# Interface mutations in a minibinder against a Parcubacteria DNA polymerase

Target sequence: MLYLFHGEPFWIQEKLLELEKRATEKNYEVFKIRDDSQVPLNSFLSRDLFGKKTFLILDNVLEIPERGEEVKKLAEDFSRSENIIAVVEEDISESSAKAFEKAGANIKEFKKPSAAKFLAWLSVKAKAAGLNLSKQDTDILILETGSNPFAILNKLERLSLESRLPARLPKAVGGNYFNFADAVFGKRKNQAISMLRSYIRDGLGAEEAFWKLRWKIKTLRLVDSGKKTTNLHPFVQKKAIQDLQNFSSRELKKISQDLLDIFSEVRRGEDNFEDGLERLIIKL

Starting binder sequence: MPFNFFDYFDELEDLIDELLDRFYDELESSGFDDISFDDLGDFAEFINEFVFNPDTLDKFDDFDDLKDYFYRQYREFLRELLDEF

Predicted starting complex, target first:
Amino acid sequence: MLYLFHGEPFWIQEKLLELEKRATEKNYEVFKIRDDSQVPLNSFLSRDLFGKKTFLILDNVLEIPERGEEVKKLAEDFSRSENIIAVVEEDISESSAKAFEKAGANIKEFKKPSAAKFLAWLSVKAKAAGLNLSKQDTDILILETGSNPFAILNKLERLSLESRLPARLPKAVGGNYFNFADAVFGKRKNQAISMLRSYIRDGLGAEEAFWKLRWKIKTLRLVDSGKKTTNLHPFVQKKAIQDLQNFSSRELKKISQDLLDIFSEVRRGEDNFEDGLERLIIKL
Amino acid sequence: MPFNFFDYFDELEDLIDELLDRFYDELESSGFDDISFDDLGDFAEFINEFVFNPDTLDKFDDFDDLKDYFYRQYREFLRELLDEF
Repeated sequence: MLYLFHGEPFWIQEKLLELEKRATEKNYEVFKIRDDSQVPLNSFLSRDLFGKKTFLILDNVLEIPERGEEVKKLAEDFSRSENIIAVVEEDISESSAKAFEKAGANIKEFKKPSAAKFLAWLSVKAKAAGLNLSKQDTDILILETGSNPFAILNKLERLSLESRLPARLPKAVGGNYFNFADAVFGKRKNQAISMLRSYIRDGLGAEEAFWKLRWKIKTLRLVDSGKKTTNLHPFVQKKAIQDLQNFSSRELKKISQDLLDIFSEVRRGEDNFEDGLERLIIKL
Repeated sequence: MPFNFFDYFDELEDLIDELLDRFYDELESSGFDDISFDDLGDFAEFINEFVFNPDTLDKFDDFDDLKDYFYRQYREFLRELLDEF
């Protein structure tokens, strides 16, 4: 059987790791070819010397002129083989795609996953890292990384290591930034600015302060909407009701938009979180 | 003839994606924000354990019977979730 996997490299690699596991469970021998080595590819048309089937991964080999031609010449034979051959490319030309389709290949495009599939993946990966992330923590990770799955995995690994170091900075849950958010939404401007500057001086990033405010405004807007939510801890809900006495629904929308504007300016390199947050707090 | 995972790769992936999308929509419409995240991950692991388990796939000769099995598991999972009130 011949597959052509193309599209998002991370999601192809996640699928390949799963297929390798399943191939091993079914007693296939797994081979990966990425370089221009002189291994003849026609040697993978049949079972190995022990009668095992092969799962062959050809990683970005179409870019290599002699290898690309060899793969295309063998494509029909690979399609008829008992072995499984996966050709993996980030991009593929229309002419190459047509040649593989004509040869009987199964062509799969790997796009960005649906919201459901992405969140399920993130939940599984966080649990595997030994992390109990809240929905807020996951929203922060997604926004910080721009939904980049490589960057998310790197941050999950770092968070896992930090959770094992008791002398490290406070973790996000129950940290100093909850007191900062209470000062902000309690309209204690001077205290909020003083806390922000103190936390940055002590090595707590202004970006973490930004995400704690983003979580707080999202929580306030949810409670203000009157929607019943069983996901909020009773203490969090009680705090939100108290803070809502200070703000109209229109003011909450404006604060939410101002935070989005700060994030957008920081991403363009035209601002930083400390300066943006100080301006926002002064305007409250 | 037993299922070969590689023969039905596309159909199995489409089924998983459909079940995850349905479960996500149900959780979202029920207003479960933070609990829904953990439940979605647990459901994904549950479906992956059944779909990619060689012992489970080898028991089905017909993809429609396999599909009906997974829809029954989905309904059972929803019933348990809704009965937690």

The target is a DNA-directed DNA polymerase from the Parcubacteria group, possibly a single domain of it, and the binder is a helical protein of 85 residues. The site spans two patches. Target Tyr3, Phe5, Leu19 and Ile84 form a nonpolar surface that receives the start of binder helix 1. The target's helical surface from Ala116 to Thr138 meets the other end of helix 1 and part of helix 2. Basic residues border both patches.

All structures and outcomes are computed rather than measured, so effects on binding are at best plausible estimates. Mutations always refer to the binder, and each candidate is built on the running best, initially the starting design.

## 1. Asp10Asn, Phe52Asn, Arg72Glu

The combined Asp10Asn, Phe52Asn and Arg72Glu change is predicted to help binding. Binder position 10 trades a salt bridge with target Lys108 for a hydrogen bond to the backbone of target Ile107, while binder Asp14 takes over the lysine. Binder Asn52 hydrogen-bonds to target Arg22, where the phenylalanine lay against Glu18 and Arg22. Position 72 makes no lasting contact in either form.

The amides may suit these polar surroundings, but the pose shifts and no mutation can be credited alone. All three are carried forward.

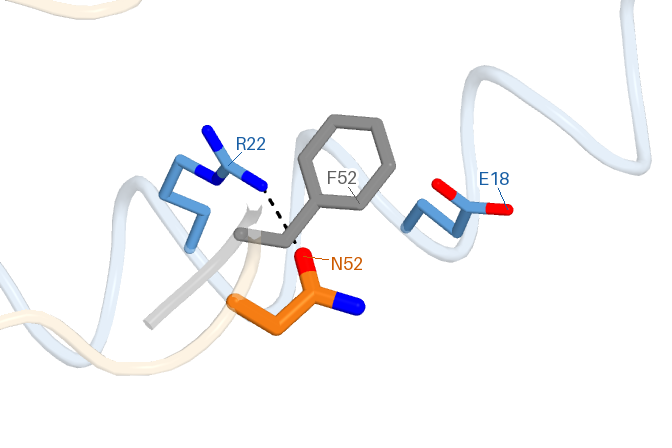
Phe52Asn beside target Glu18 and Arg22, with the old binder laid onto the new pose (old side chain gray, new one orange, target residues blue). The close-ups each come from a single predicted structure, whose polar contacts are dashed; some don't hold up in repeat predictions, and the text doesn't count them.

## 2. Phe5Asp, Tyr24Asn, Asp68Glu

The Phe5Asp, Tyr24Asn and Asp68Glu mutations severely compromise predicted affinity. In the running best, binder Phe5 rests on target Leu19 and Arg22, binder Tyr24 covers target Ala115, Ala116 and Leu119, and position 68 has no steady partner. The candidate cannot be placed reliably, so its contacts are unknown. Replacing an aromatic ring with a small polar group at each patch probably removes needed nonpolar packing. The running best stands.

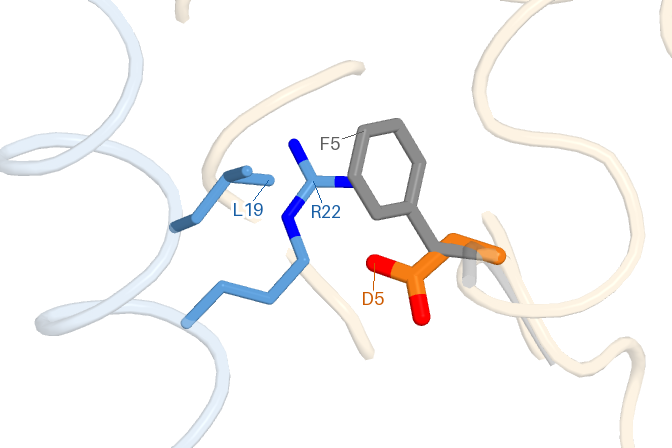
Phe5Asp beside target Leu19 and Arg22, with the candidate laid onto the earlier pose.

## 3. Phe6Trp

If Phe6Trp goes ahead, the running best is predicted to be outperformed by a wide margin. Binder Phe6 touches target Leu19, Ala23 and Ile84 and makes a backbone hydrogen bond to target Tyr3. In a shifted pose, tryptophan keeps all but the Ala23 contact and adds packing against target Tyr3 and Phe55. The larger indole appears to fill this aromatic and aliphatic pocket more completely. Trp6 is retained.

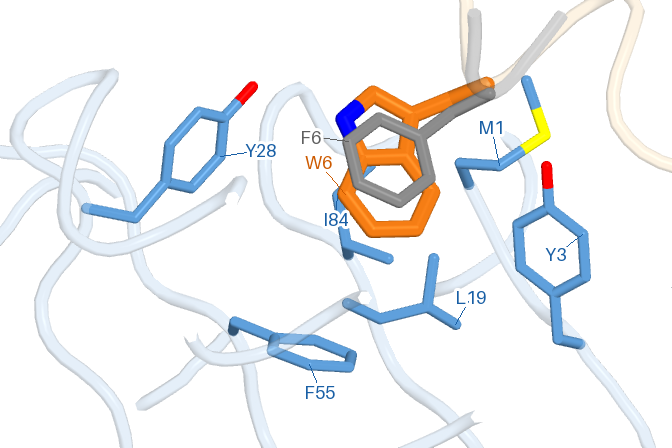
Phe6Trp among target Met1, Tyr3, Leu19, Tyr28, Phe55 and Ile84, with the old binder laid onto the new pose.

## 4. Leu40Thr, Phe85Lys

Leu40Thr and Phe85Lys in the binder are expected to lower affinity sharply. Binder Leu40 sits on target Leu119 and Ala120, whereas threonine holds neither. Nearby backbone hydrogen bonds to target Ser123 and Lys127 also disappear. Position 85 gives up only a glancing contact with target Leu260, so the shorter, more polar residue at 40 is the likelier cause. Neither mutation is kept.

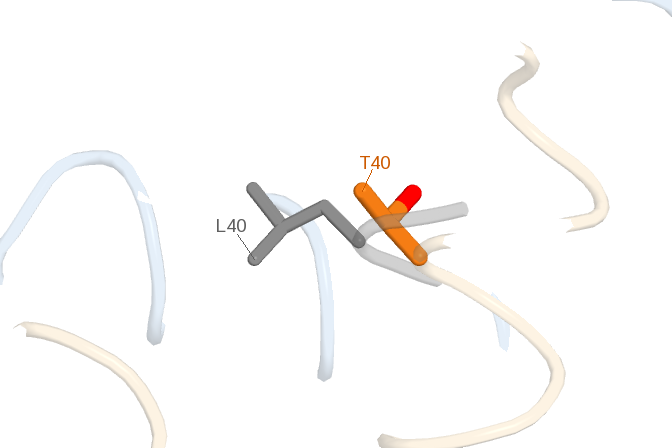
Leu40Thr, with the old binder laid onto the new pose.

## 5. Glu13Tyr, Asp42Glu, Phe46Leu

Relative to the running best, Glu13Tyr, Asp42Glu and Phe46Leu make the modelled interaction much weaker. Binder Tyr13 lies against target Lys15 but cannot reproduce the glutamate's salt bridge. Binder Glu42, although still acidic, loses the aspartate's bridges to target Lys127 and Lys218. Position 46 has no steady contact before or after. Lost charge pairing plausibly outweighs new contacts elsewhere, including those with target Phe235 and Lys238. The candidate is set aside.

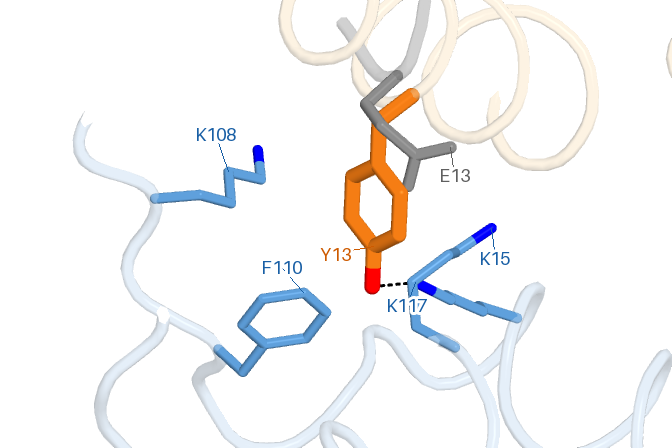
Glu13Tyr with target Lys15, Lys108, Phe110 and Lys117.

## 6. Asp34Glu, Asp38Gln

The Asp34Glu and Asp38Gln change is predicted to hurt binding. Binder Asp34 fits against target Ser134, Lys135 and Trp211 and hydrogen-bonds to the Lys135 backbone, while glutamate only brushes Ser134. Binder Gln38 loses a salt bridge and a backbone hydrogen bond to target Lys127, although binder Glu45 picks up that lysine. At position 34 the charge is unchanged, suggesting that the extra methylene spoils a close fit. Both mutations are dropped.

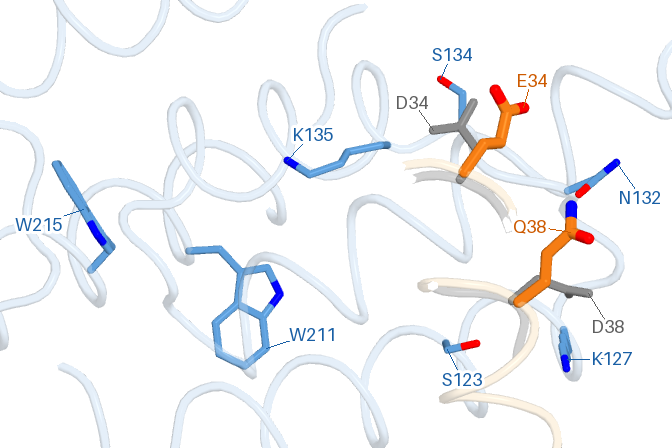
Asp34Glu and Asp38Gln amid target residues including Lys127, Ser134, Lys135 and Trp211.

## 7. Ile35Asn, Thr56Leu

The Ile35Asn and Thr56Leu mutations boost computed affinity. Binder position 35 gives up its packing against target Trp211, and neither new side chain has a steady partner. Elsewhere, binder Tyr24 gains contact with target Ala115. These small differences do not clearly explain the improvement. Both mutations join the running best.

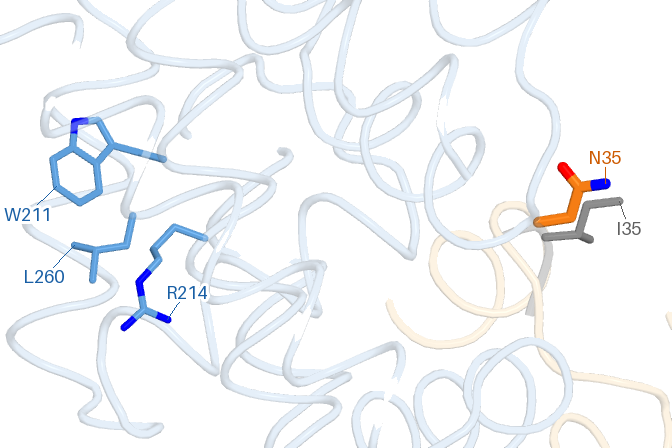
Ile35Asn with target Trp211, Arg214 and Leu260.

## 8. Phe37Ala, Asn48Gln

If Phe37Ala and Asn48Gln go ahead, the running best is predicted to remain the better binder. Binder Phe37 nestles among target Leu119, Leu122, Ser123 and Thr138, and alanine preserves only the backbone hydrogen bond to Ser123. Binder Gln48 grazes target Glu18 and Val124, where asparagine had no stable contact. Removing the ring probably leaves a largely nonpolar recess unfilled. The pair is not adopted.

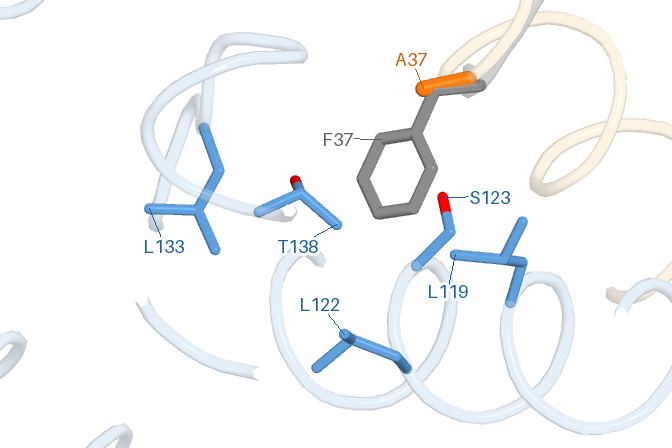
Phe37Ala with target Leu119, Leu122, Ser123, Leu133 and Thr138.

## 9. Gly41Pro, Pro54Lys

Gly41Pro and Pro54Lys in the binder are expected to lower affinity greatly. Binder Gly41 lightly touches target Ala120, Ser123, Val124 and Lys127, while proline presses on Ser123. Position 54 contacts target Lys26 in both forms. The pose shifts, and binder Phe37 loses target Leu119 and Leu122. Proline, which lacks a backbone amide hydrogen, may distort helix 2, and placing lysine beside lysine may add repulsion. The running best is unchanged.

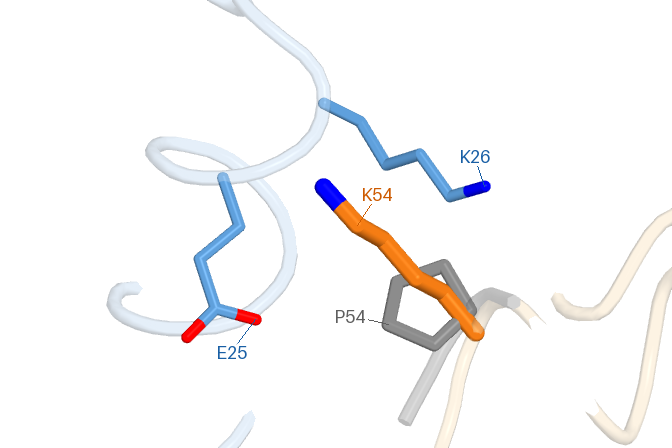
Pro54Lys beside target Glu25 and Lys26, with the old binder laid onto the new pose.

## 10. Asp34Glu, Phe37Ala

Relative to the running best, Asp34Glu and Phe37Ala make the predicted interaction far weaker. Binder Glu34 loses both the packing against target Ser134 and the hydrogen bond to the Lys135 backbone. Binder Ala37 keeps only a faint contact with target Ser123. Each mutation has already appeared in a candidate with a milder loss, which suggests that these neighbors jointly secure the start of helix 2. The candidate is discarded.

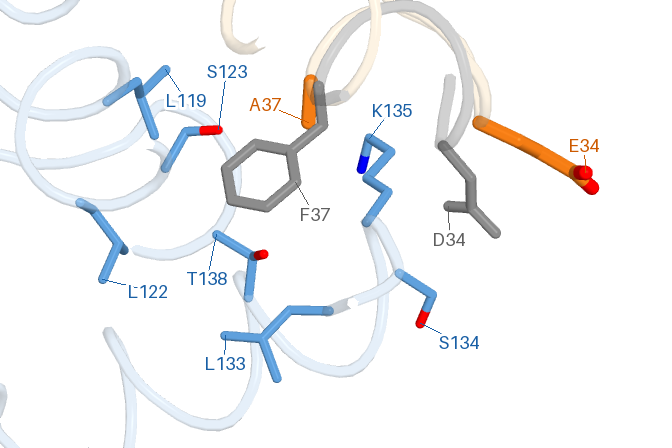
Phe37Ala and Asp34Glu amid target residues including Leu119, Leu122, Ser123, Ser134 and Lys135.

## 11. Asp7Glu, Asp33Thr, Asp38Thr

The Asp7Glu, Asp33Thr and Asp38Thr change is predicted to help binding. Binder position 7 stays at the fringe of target Met1 and Tyr3, and position 33 loses a marginal contact with target Lys135. Binder Thr38 releases target Lys127 and just reaches Ser123, while binder Glu45 forms a salt bridge with the lysine.

Thinning a crowded set of acidic residues may help, although the contacts do not establish this. Asp38 is evidently replaceable, which points toward Asp34Glu as the likelier liability in candidate 6. All three mutations are carried forward.

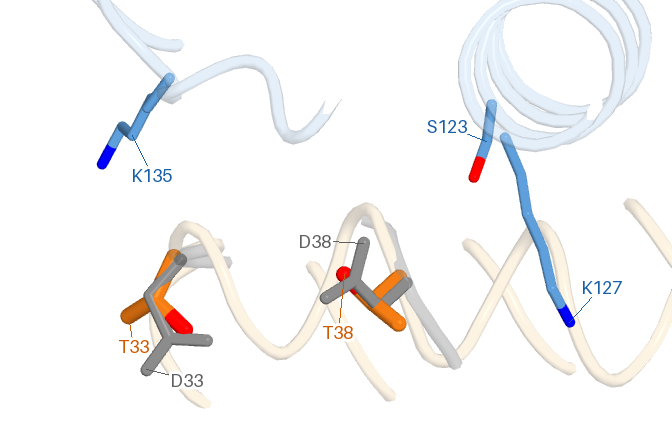
Asp38Thr and Asp33Thr with target Ser123, Lys127 and Lys135.

## 12. Asp21Leu, Glu45Gly

The Asp21Leu and Glu45Gly mutations leave predicted affinity about the same. Binder position 21 exchanges a hydrogen bond to target Ser114 for a light touch on Ala116. Binder Gly45 loses the salt bridge to target Lys127 and scarcely meets Val124. These polar contacts seem dispensable here, perhaps because binder Asp42 also pairs with that lysine. With no clear gain, the running best stays.

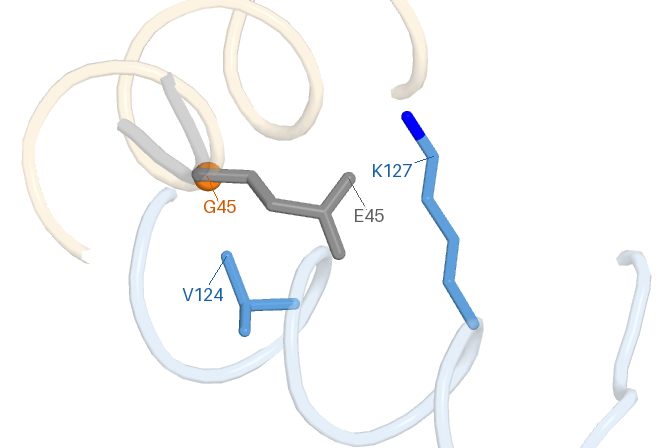
Glu45Gly with target Val124 and Lys127.

## 13. Tyr24Glu, Phe37Ala, Thr38Gln

If Tyr24Glu, Phe37Ala and Thr38Gln go ahead, the running best is expected to remain by far the better binder. Binder Glu24 keeps target Ala116 but loses Ala115 and Leu119. Binder Ala37 retains target Leu119 and the backbone hydrogen bond to Ser123, yet no longer reaches Leu122 or Thr138. Position 38 remains peripheral, and binder Trp6 and Asp34 also lose contacts. Stripping both rings from the same patch probably accounts for much of the loss. None of the mutations is kept.

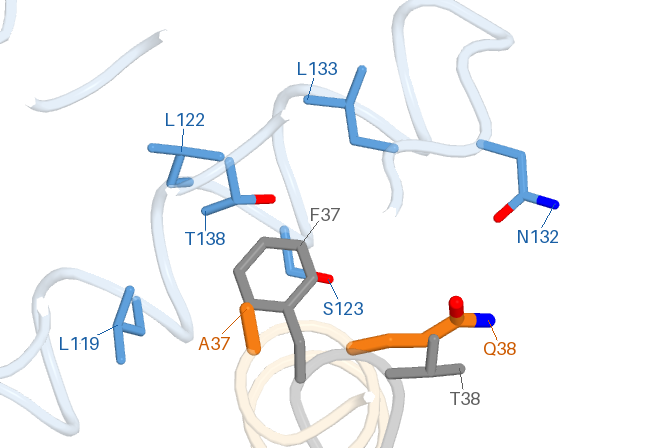
Phe37Ala and Thr38Gln with target Leu119, Leu122, Ser123, Asn132, Leu133 and Thr138.

## 14. Tyr24Glu, Asp34Glu, Ala44Leu

Tyr24Glu, Asp34Glu and Ala44Leu in the binder are expected to lower affinity steeply. Binder Glu24 again loses target Ala115 and Leu119, and binder Glu34 forfeits the hydrogen bond to the target Lys135 backbone. Binder Leu44 settles against target Ala120, which alanine only skimmed, but this apparently cannot compensate. The running best stands.

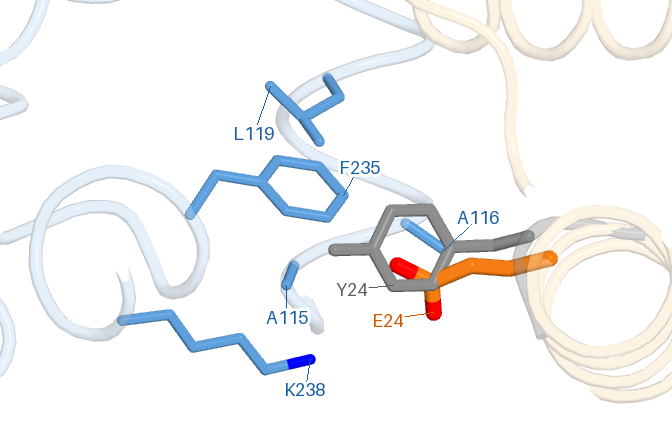
Tyr24Glu with target Ala115, Ala116, Leu119, Phe235 and Lys238.

## 15. Leu20Thr, Glu28Tyr, Asn52Leu

Relative to the running best, Leu20Thr, Glu28Tyr and Asn52Leu make the computed interaction much weaker. Binder Tyr28 replaces a salt bridge to target Lys238 with packing against Phe235, Lys238, Lys239 and Gln242 and hydrogen bonds to the backbone there. Binder Thr20 meets target Ala116 more firmly than leucine did. Binder Leu52 stays on target Glu18 and adds a backbone hydrogen bond to Arg22.

Contacts with target Ala115 and Glu25 lapse elsewhere, but the contacts overall do not explain so large a loss. Added contacts need not mean stronger predicted binding, and the candidate is set aside.

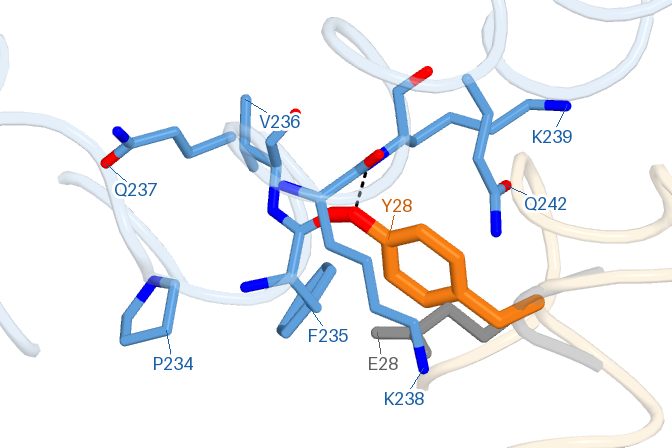
Glu28Tyr amid target residues including Phe235, Lys238, Lys239 and Gln242, with the old binder laid onto the new pose.

## 16. Tyr24Glu, Gln73Lys

The Tyr24Glu and Gln73Lys change is predicted to hurt binding badly. Binder position 73 has no steady contact in either form. Binder Glu24 holds target Ala116 without Ala115 or Leu119, and binder Asp34 loses its hold on target Ser134 and Lys135. Although never tested alone, replacement of Tyr24 always accompanies a large loss, suggesting that this nonpolar surface prefers a broad ring to a smaller polar group. Neither mutation is adopted.

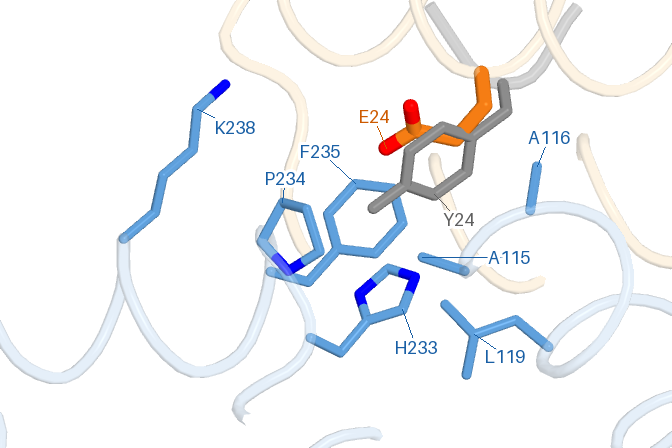
Tyr24Glu amid target residues including Ala115, Ala116, Leu119 and Phe235.

## The resulting design

Candidate 11 is the overall best and is predicted to bind far better than the starting design, with a confidently modelled interface. It carries Phe6Trp, Asp7Glu, Asp10Asn, Asp33Thr, Ile35Asn, Asp38Thr, Phe52Asn, Thr56Leu and Arg72Glu.

Final binder sequence: MPFNFWEYFNELEDLIDELLDRFYDELESSGFTDNSFTDLGDFAEFINEFVNNPDLLDKFDDFDDLKDYFYEQYREFLRELLDEF

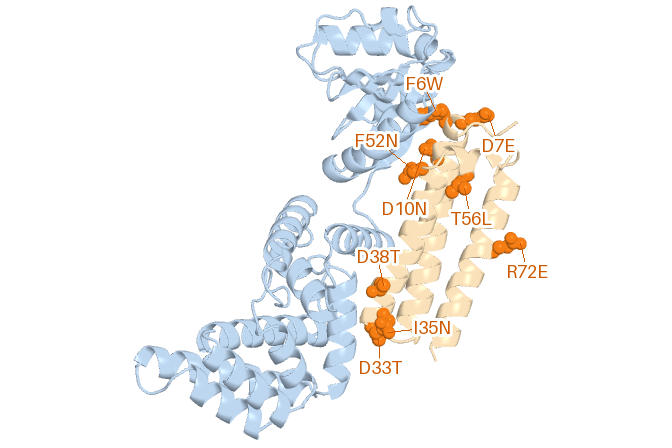
The final complex, with the target pale blue, the binder pale orange and side chains that differ from the start as orange spheres.

## What the target wants from a binder

The predictions favor large hydrophobic side chains on both patches. Around target Tyr3 and Leu19, these are binder Phe5, Trp6 and Phe9. Tryptophan at 6 is the only gain traced to a single mutation, while Phe9 is supported by its contacts alone. Around target Leu119, the favored binder residues are aromatics at 24 and 37 and leucine at 40.

At the rim, the predictions favor a short aspartate at binder position 34 for the target Lys135 backbone, and binder Glu13 and Asp42 opposite target Lys15 and Lys127. Asparagines at binder positions 10 and 52 and glutamate at 28 may also help, although all these preferences come from grouped mutations. Binder positions 21, 38 and 45 appear more tolerant.

The predictions disfavor shrinking the hydrophobic anchors or making them polar, lengthening the aspartates at 34 and 42, and placing proline at 41, where helix 2 lies close to the target.